# Minibinder design against bacterial S-adenosylmethionine decarboxylase

The target is bacterial S-adenosylmethionine decarboxylase.

Target sequence: MDDLAPEIYRQRLLLEGRYRADLDAAAVEAFLLELAQALGLTPYGRAVVHAPGGQGQEINQGFDAFLPLVDSGIAAYFWSGPRFFSIVVYSCAPFQPQAALDFCREALEADGPLAWKEF

Starting binder: SAFELIRELFRLSEEIPDAELGEAMYDAIRELAARTDFPSEEDREQAFQQLLEFFRQIAEEENQ

Backbone model:
Amino acid sequence: MDDLAPEIYRQRLLLEGRYRADLDAAAVEAFLLELAQALGLTPYGRAVVHAPGGQGQEINQGFDAFLPLVDSGIAAYFWSGPRFFSIVVYSCAPFQPQAALDFCREALEADGPLAWKEF
Amino acid sequence: SAFELIRELFRLSEEIPDAELGEAMYDAIRELAARTDFPSEEDREQAFQQLLEFFRQIAEEENQ
């Protein structure tokens, strides 16, 4: 991929897996807040946590969430039926991807392997 | 753990009928979670436990 702005630091992590943790909106919010802490990134506002409430496709029911961070943001998606999660950490400050992997594995009680890629 | 305490704190804040009070409780959770000056993780967890006890008292008063 061509780097159209090499003067701007951008680190992006896609992290996915299956989970056993029992999630509700409060758990998703706590998860995002503590993931930011684990990455050394500072929260910068109120998290948005939304359950579609039957809107959209049945397989996509679960939680859509975003936590704004100083110079960063975390988007997280949880599929409640298949118990699948997909998380993007987009940061203009450096973070250790292994810290995100370790935290997600433990906090979400990962079921099987995690898949990840920086892009 | 801090994660489990924060989860319960958010549950309480969302159950508060008074929107301004619920918002203030949410802000308190976020501010405490963002602090980095705790001597240990145990001290951090104790701070969350103290906040949880305070939130439980608020929730009881709001539902009376």

All structures and outcomes here are computed predictions, not laboratory measurements.

## The binding face of helices 1 and 2

The first design changes the binder's Ile6 to Leu, Glu23 to Gln and Ala33 to Val, and should, by prediction, bind far less tightly than the start. Originally, Ile6 rests against the target's Ala30 and Glu34, Glu23 forms a salt bridge with its Arg46, and Ala33 meets its Leu33. The variant cannot be placed reliably, so the damage cannot be traced to one mutation.

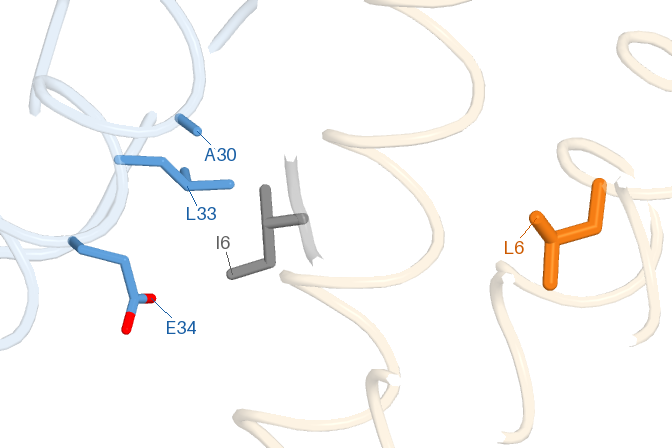
Ile6 to Leu, overlaid on the earlier pose near target Ala30, Leu33 and Glu34, with the old side chain gray, the new one orange and target residues blue. The close-ups each come from a single predicted structure, whose polar contacts are dashed; the text goes by what most predictions agree on, which may be fewer bonds.

With the starting binder's Phe3 changed to Lys, Phe10 to Gly and Ala34 to Leu, predicted affinity falls sharply. In helix 1, Phe3 normally covers target Ala30 and Phe31, while Phe10 spans target Ala26, Glu29, Ala30 and Leu33. No dependable pose emerges, plausibly because losing both rings removes much of the hydrophobic contact.

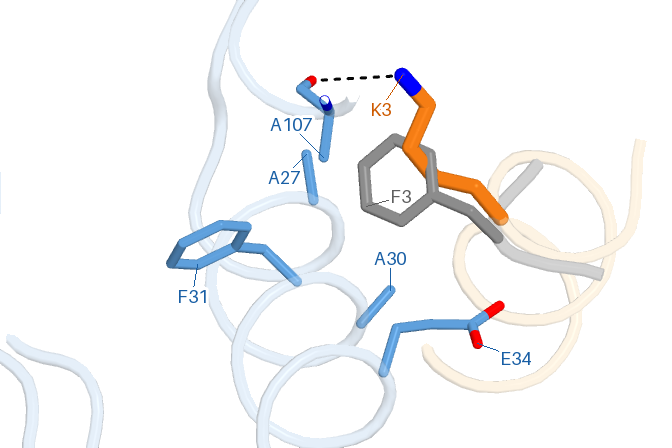
Phe3 to Lys, near target Ala30, Phe31 and Ala107.

Changing Arg30 to Tyr in binder helix 2 is expected to give much stronger binding than the start. The arginine lies against target Pro43 and Gly45. The tyrosine instead packs against target Glu29, Leu33 and Arg46, and hydrogen bonds to Glu29 and the backbone of Ala47. A ring tipped with a hydroxyl seems well suited to this partly polar surface. Binder Asp27 also gains a salt bridge to target Arg46, and binder Phe3 reaches target Ala107. This becomes the best design so far.

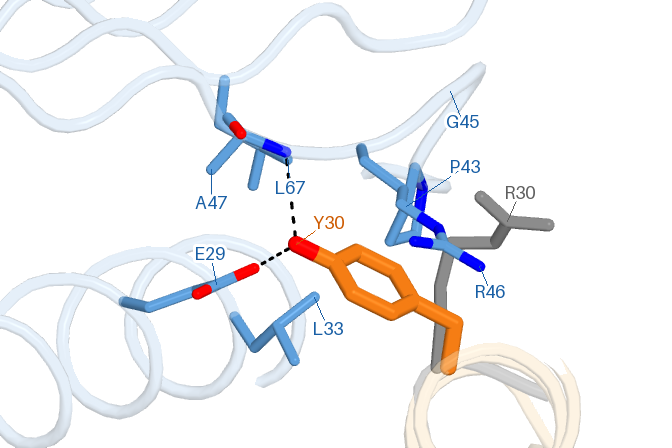
Arg30 to Tyr, among target Glu29, Leu33, Pro43, Arg46 and Ala47.

Built on that design, the Glu14 to Val variant should bind about equally well in the model. It removes a binder negative charge from beside target Glu29, but valine makes no lasting contact. The repulsion apparently costs little, and the mutation is not kept.

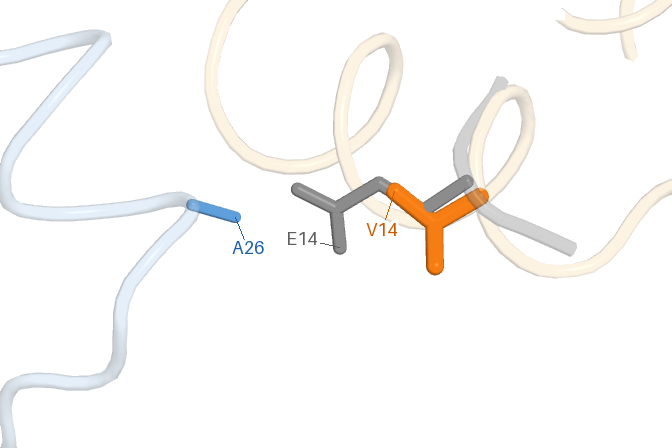
Glu14 to Val, near target Ala26.

Under Arg7 to Phe, Phe10 to Tyr and Glu14 to Trp in the binder, computed affinity drops steeply. Arg7 had a salt bridge to target Asp24 and a hydrogen bond to the backbone of target Asp22, neither of which a phenyl ring can supply. The larger side chains at 10 and 14 may also crowd the interface, though the pose is too uncertain to tell.

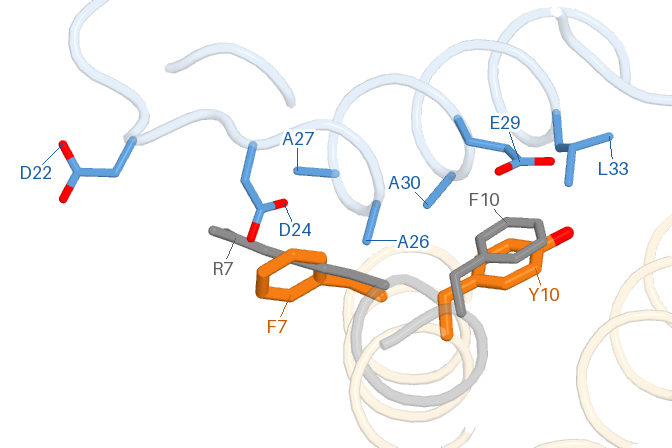
Arg7 to Phe and Phe10 to Tyr, near target Asp22, Asp24, Ala26 and Leu33.

A binder with Ile6 to Val, Glu23 to Asp and Asn63 to Gln is expected to bind on par with the best design so far. Val6 still touches target Ala30 and Glu34, and Asp23 retains the salt bridge and backbone hydrogen bond with target Arg46. Position 63 has no stable contact either way. The shorter side chains appear sufficient, but the design is not carried forward.

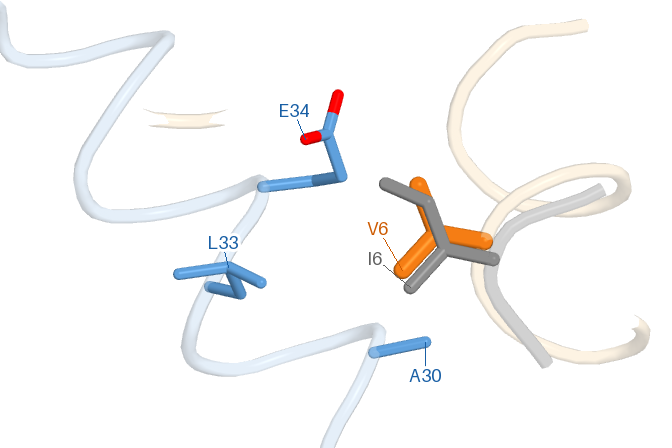
Ile6 to Val, near target Ala30, Leu33 and Glu34.

The binder's Phe3 to Tyr variant should match the best design so far in predicted affinity. The ring keeps its contacts with target Ala30, Phe31 and Ala107 and adds one with Glu34. The hydroxyl seems tolerated without clear benefit, so Phe3 stays.

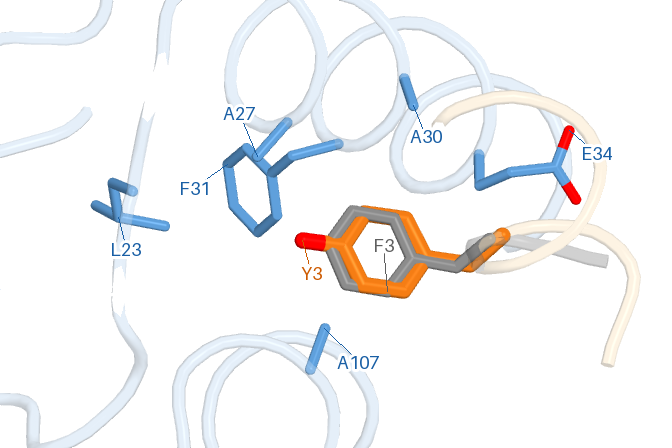
Phe3 to Tyr, near target Ala30, Phe31, Glu34 and Ala107.

Under the binder mutations Phe3 to Asp, Ile29 to Glu and Ala33 to Leu, predicted affinity goes far down, and the complex has no trustworthy arrangement. Aspartate puts a charge where a ring covered nonpolar target residues, and leucine adds bulk beside target Leu33. Ile29 has no regular target partner, so any harm there may come through the binder's own fold.

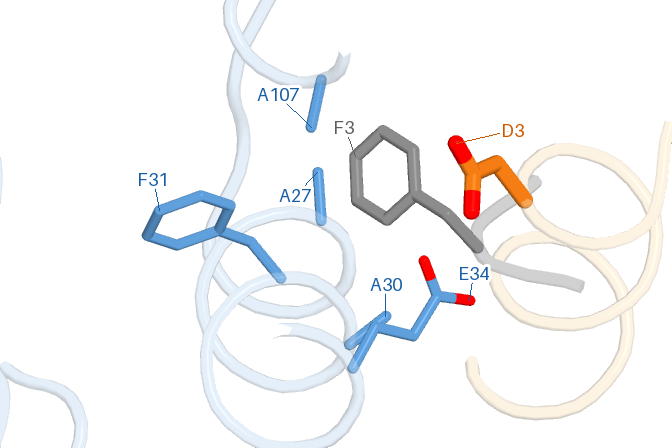
Phe3 to Asp, near target Ala30, Phe31 and Ala107.

## Around the target's Arg46 and Leu33

Changing binder Asp27 to Glu is expected to leave binding level with the best design so far. Either acid forms the salt bridge to target Arg46, suggesting some freedom in side-chain length. Asp27 is retained.

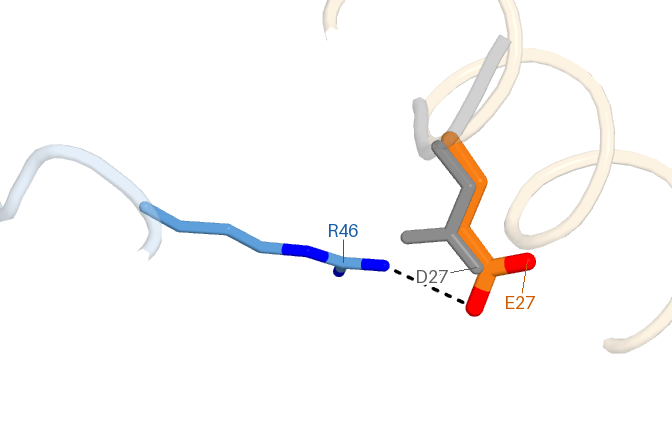
Asp27 to Glu, beside target Arg46.

The binder's Ala33 to Gly variant should bind less tightly, according to the prediction. Alanine's methyl group sits against target Leu33, whereas glycine only grazes that residue and target Gln37. Lost packing is a likely cause, and glycine may also loosen helix 2.

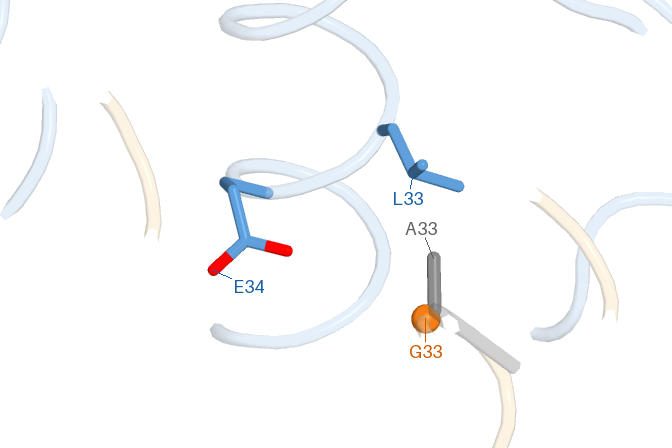
Ala33 to Gly, near target Leu33 and Glu34.

With binder Asp27 changed to Tyr, modelled affinity falls a long way. The salt bridge to target Arg46 disappears, and the ring finds no steady partner. Since glutamate is tolerated here, the negative charge is probably what matters.

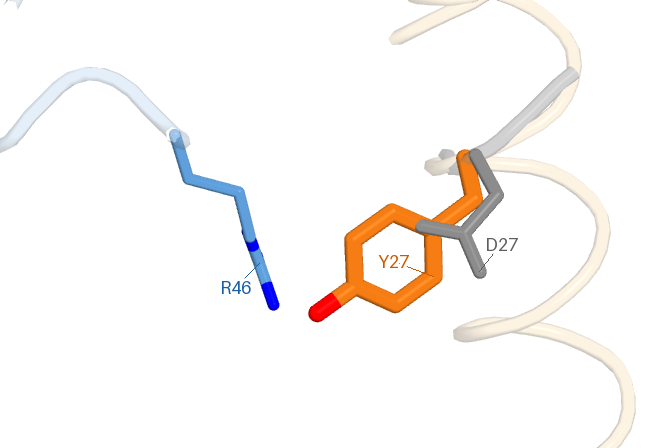
Asp27 to Tyr, beside target Arg46.

The design combining Tyr26 to Gln, Arg35 to Ser and Arg44 to His is predicted to show much weaker binding. Binder position 26 trades packing against target Arg46 for a hydrogen bond, and position 35 loses a glancing contact with target Gln37. In helix 3, His44 gives up the salt bridge to target Glu34 and only brushes Gln37. Binder Tyr30 also stops packing against target Glu29. New contacts with target Ala47 and Pro43 apparently do not compensate, but no single mutation can be blamed.

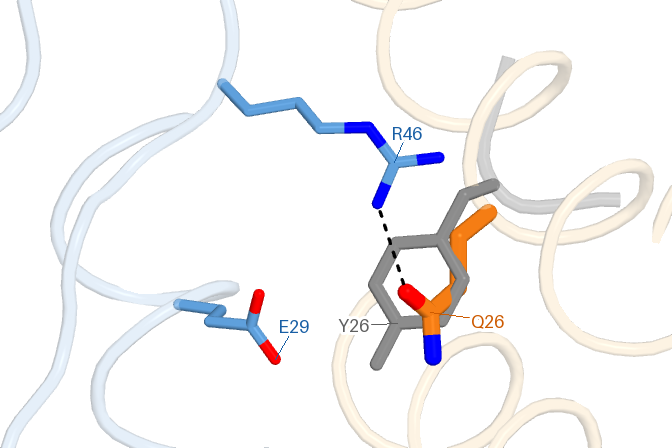
Tyr26 to Gln, near target Glu29 and Arg46.

A binder carrying Glu14 to Asp, Glu23 to Asp and Thr36 to Asn should, as modelled, bind more tightly than the best design so far. Asp14 no longer sits close to the like charge of target Glu29, Asp23 keeps both links to target Arg46, and loop residue 36 has no stable contact. Relieving the repulsion with Val14 brought no gain, nor did the earlier design containing Asp23, so the contacts do not explain this result. All three mutations are carried forward.

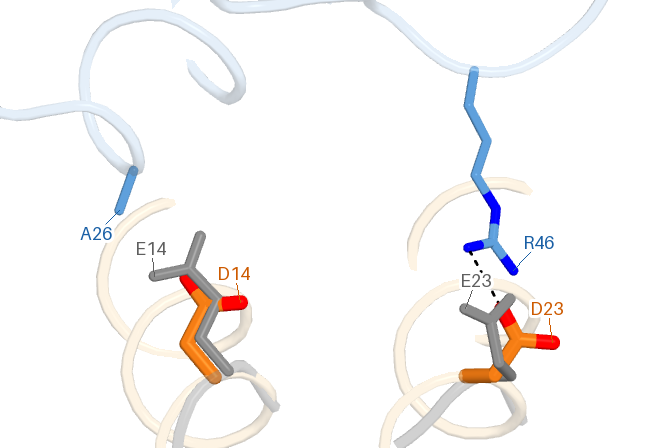
Glu23 to Asp and Glu14 to Asp, with target Ala26 and Arg46.

Under Tyr26 to Val in this updated binder, predicted affinity holds steady. Valine still leans on target Arg46, so an aromatic ring appears unnecessary here. Tyr26 remains in place.

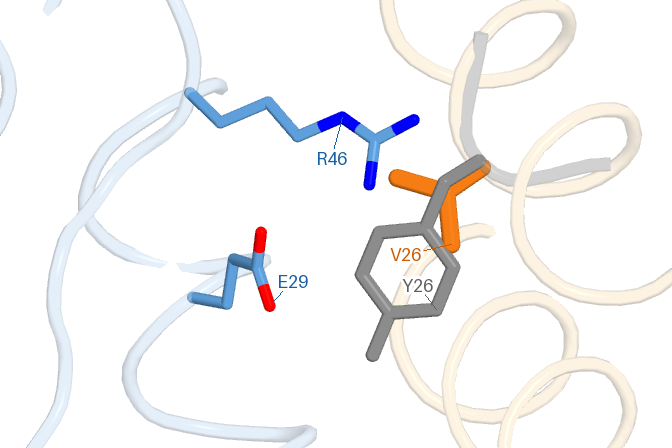
Tyr26 to Val, near target Glu29 and Arg46.

Changing the binder's Ile6 to Trp, Asp23 to Lys and Asp27 to Gln is expected to weaken binding greatly. Trp6 adds contact with target Leu33 and a hydrogen bond to target Glu34, but both salt bridges to target Arg46 vanish. Binder Phe10 also loses target Leu33, and binder Arg11 loses its bridge to target Asp24. Removing the acids is a plausible cause, although the bulky tryptophan may disturb helix 1 too.

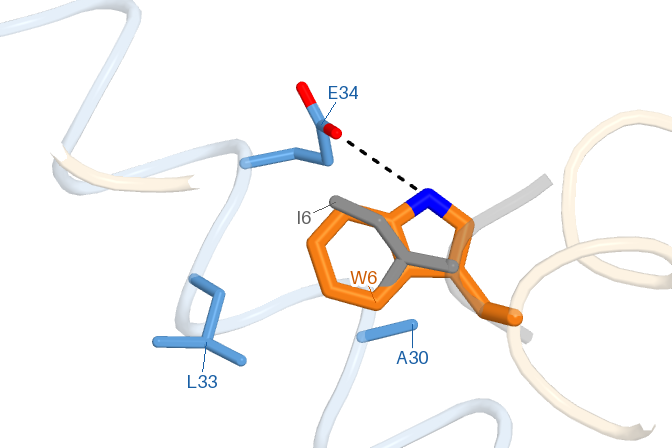
Ile6 to Trp, near target Ala30, Leu33 and Glu34.

## Helix 1 and the interface rim

The binder with Phe3 to Asn, Arg7 to Trp and Phe10 to Lys should have far lower computed affinity than the best design so far. It settles into no convincing pose. Both rings that cover the target helix around Ala30 give way to polar groups, and tryptophan cannot replace the charge pairing with target Asp24. Any of these losses could contribute.

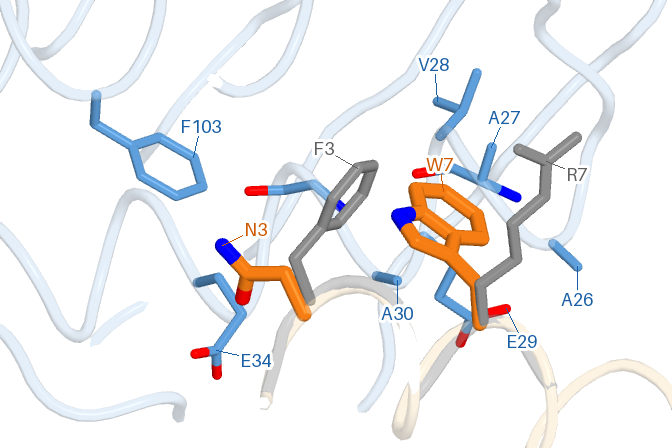
Phe3 to Asn and Arg7 to Trp, overlaid on the earlier pose near target Ala26, Ala27, Ala30 and Phe31.

With Phe3 to Asn alone, the binder's predicted affinity again drops steeply. Phenylalanine touches target Ala27, Ala30, Phe31 and Ala107, while asparagine reaches only target Glu34. This isolates position 3 and, given that tyrosine is tolerated, suggests that the patch needs a large nonpolar surface against it.

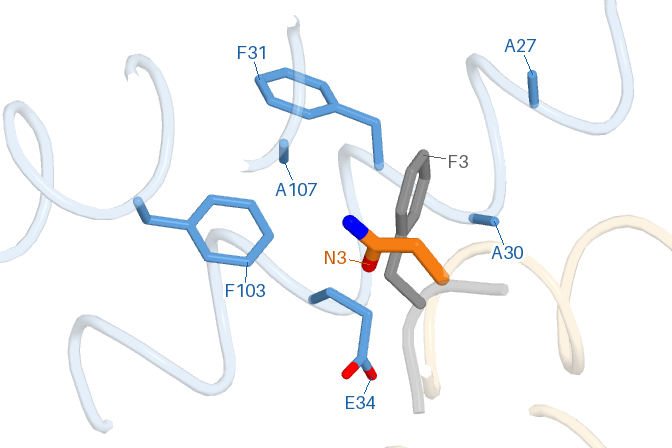
Phe3 to Asn, near target Ala27, Ala30, Phe31, Glu34 and Ala107.

The design with Ala2 to Leu, Phe10 to Asp and Arg44 to Tyr is expected to bind far more weakly, and its position on the target is unresolved. Binder Asp10 would bring a negative charge near target Glu29 in place of a well-packed ring, and Tyr44 cannot form the salt bridge to target Glu34. Binder Ala2 had only skimmed that glutamate. The three effects cannot be separated.

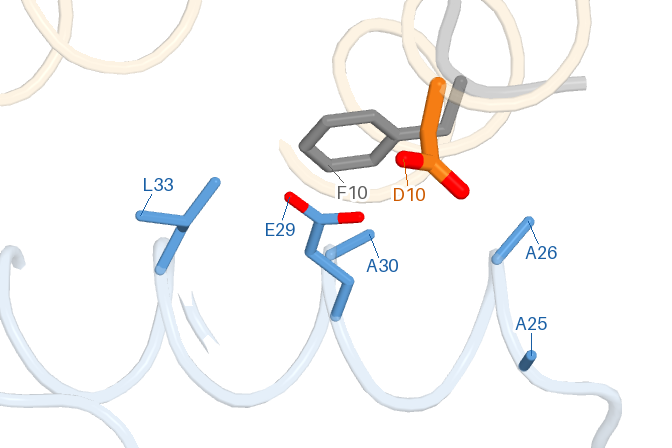
Phe10 to Asp, near target Ala26, Glu29, Ala30 and Leu33.

The binder with Glu8 to Asp, Pro17 to Arg and Ala34 to Ser should, by prediction, bind more tightly than the best design so far. Ser34 sits against target Pro43, which alanine scarcely reached, while positions 8 and 17 have no persistent target contact before or after. Meanwhile, binder Arg7 loses its links to target Asp22, Asp24 and Ala26, so the contacts give no clear reason for the gain. All three mutations are kept.

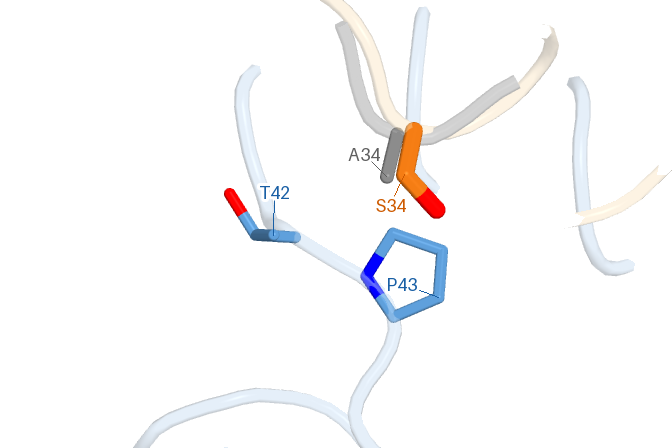
Ala34 to Ser, beside target Thr42 and Pro43.

## The interface as a whole

That last design is the best overall, with a confidently modelled interface and much stronger predicted binding than the start. It carries Glu8 to Asp, Glu14 to Asp, Pro17 to Arg, Glu23 to Asp, Arg30 to Tyr, Ala34 to Ser and Thr36 to Asn.

Final binder: SAFELIRDLFRLSDEIRDAELGDAMYDAIYELASRNDFPSEEDREQAFQQLLEFFRQIAEEENQ

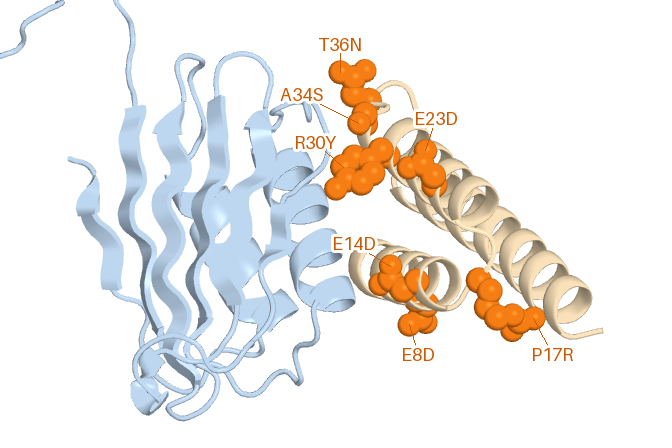
The final complex, with the target pale blue, the binder pale orange and side chains that differ from the start as orange spheres.

The predictions favor a hydrophobic face on binder helix 1 against the target helix around Ala30: Phe or Tyr at position 3, Ile or Val at 6, and Phe at 10, though position 10 is never changed alone. On helix 2, they favor Tyr30, the only single mutation with a large gain, which combines packing with hydrogen bonds to target Glu29 and Ala47. Target Arg46 is best met by Asp or Glu at binder positions 23 and 27, with Tyr or Val at 26. Binder Ala33 covers target Leu33, while binder Arg11 and Arg44 pair with target Asp24 and Glu34.

The predictions disfavor a small polar residue at binder position 3, glycine at 33 and loss of the acid at 27. Designs that replace Phe10, Arg7, Arg44 or the acid at 23 with a different kind of side chain also fare poorly, although always alongside other mutations.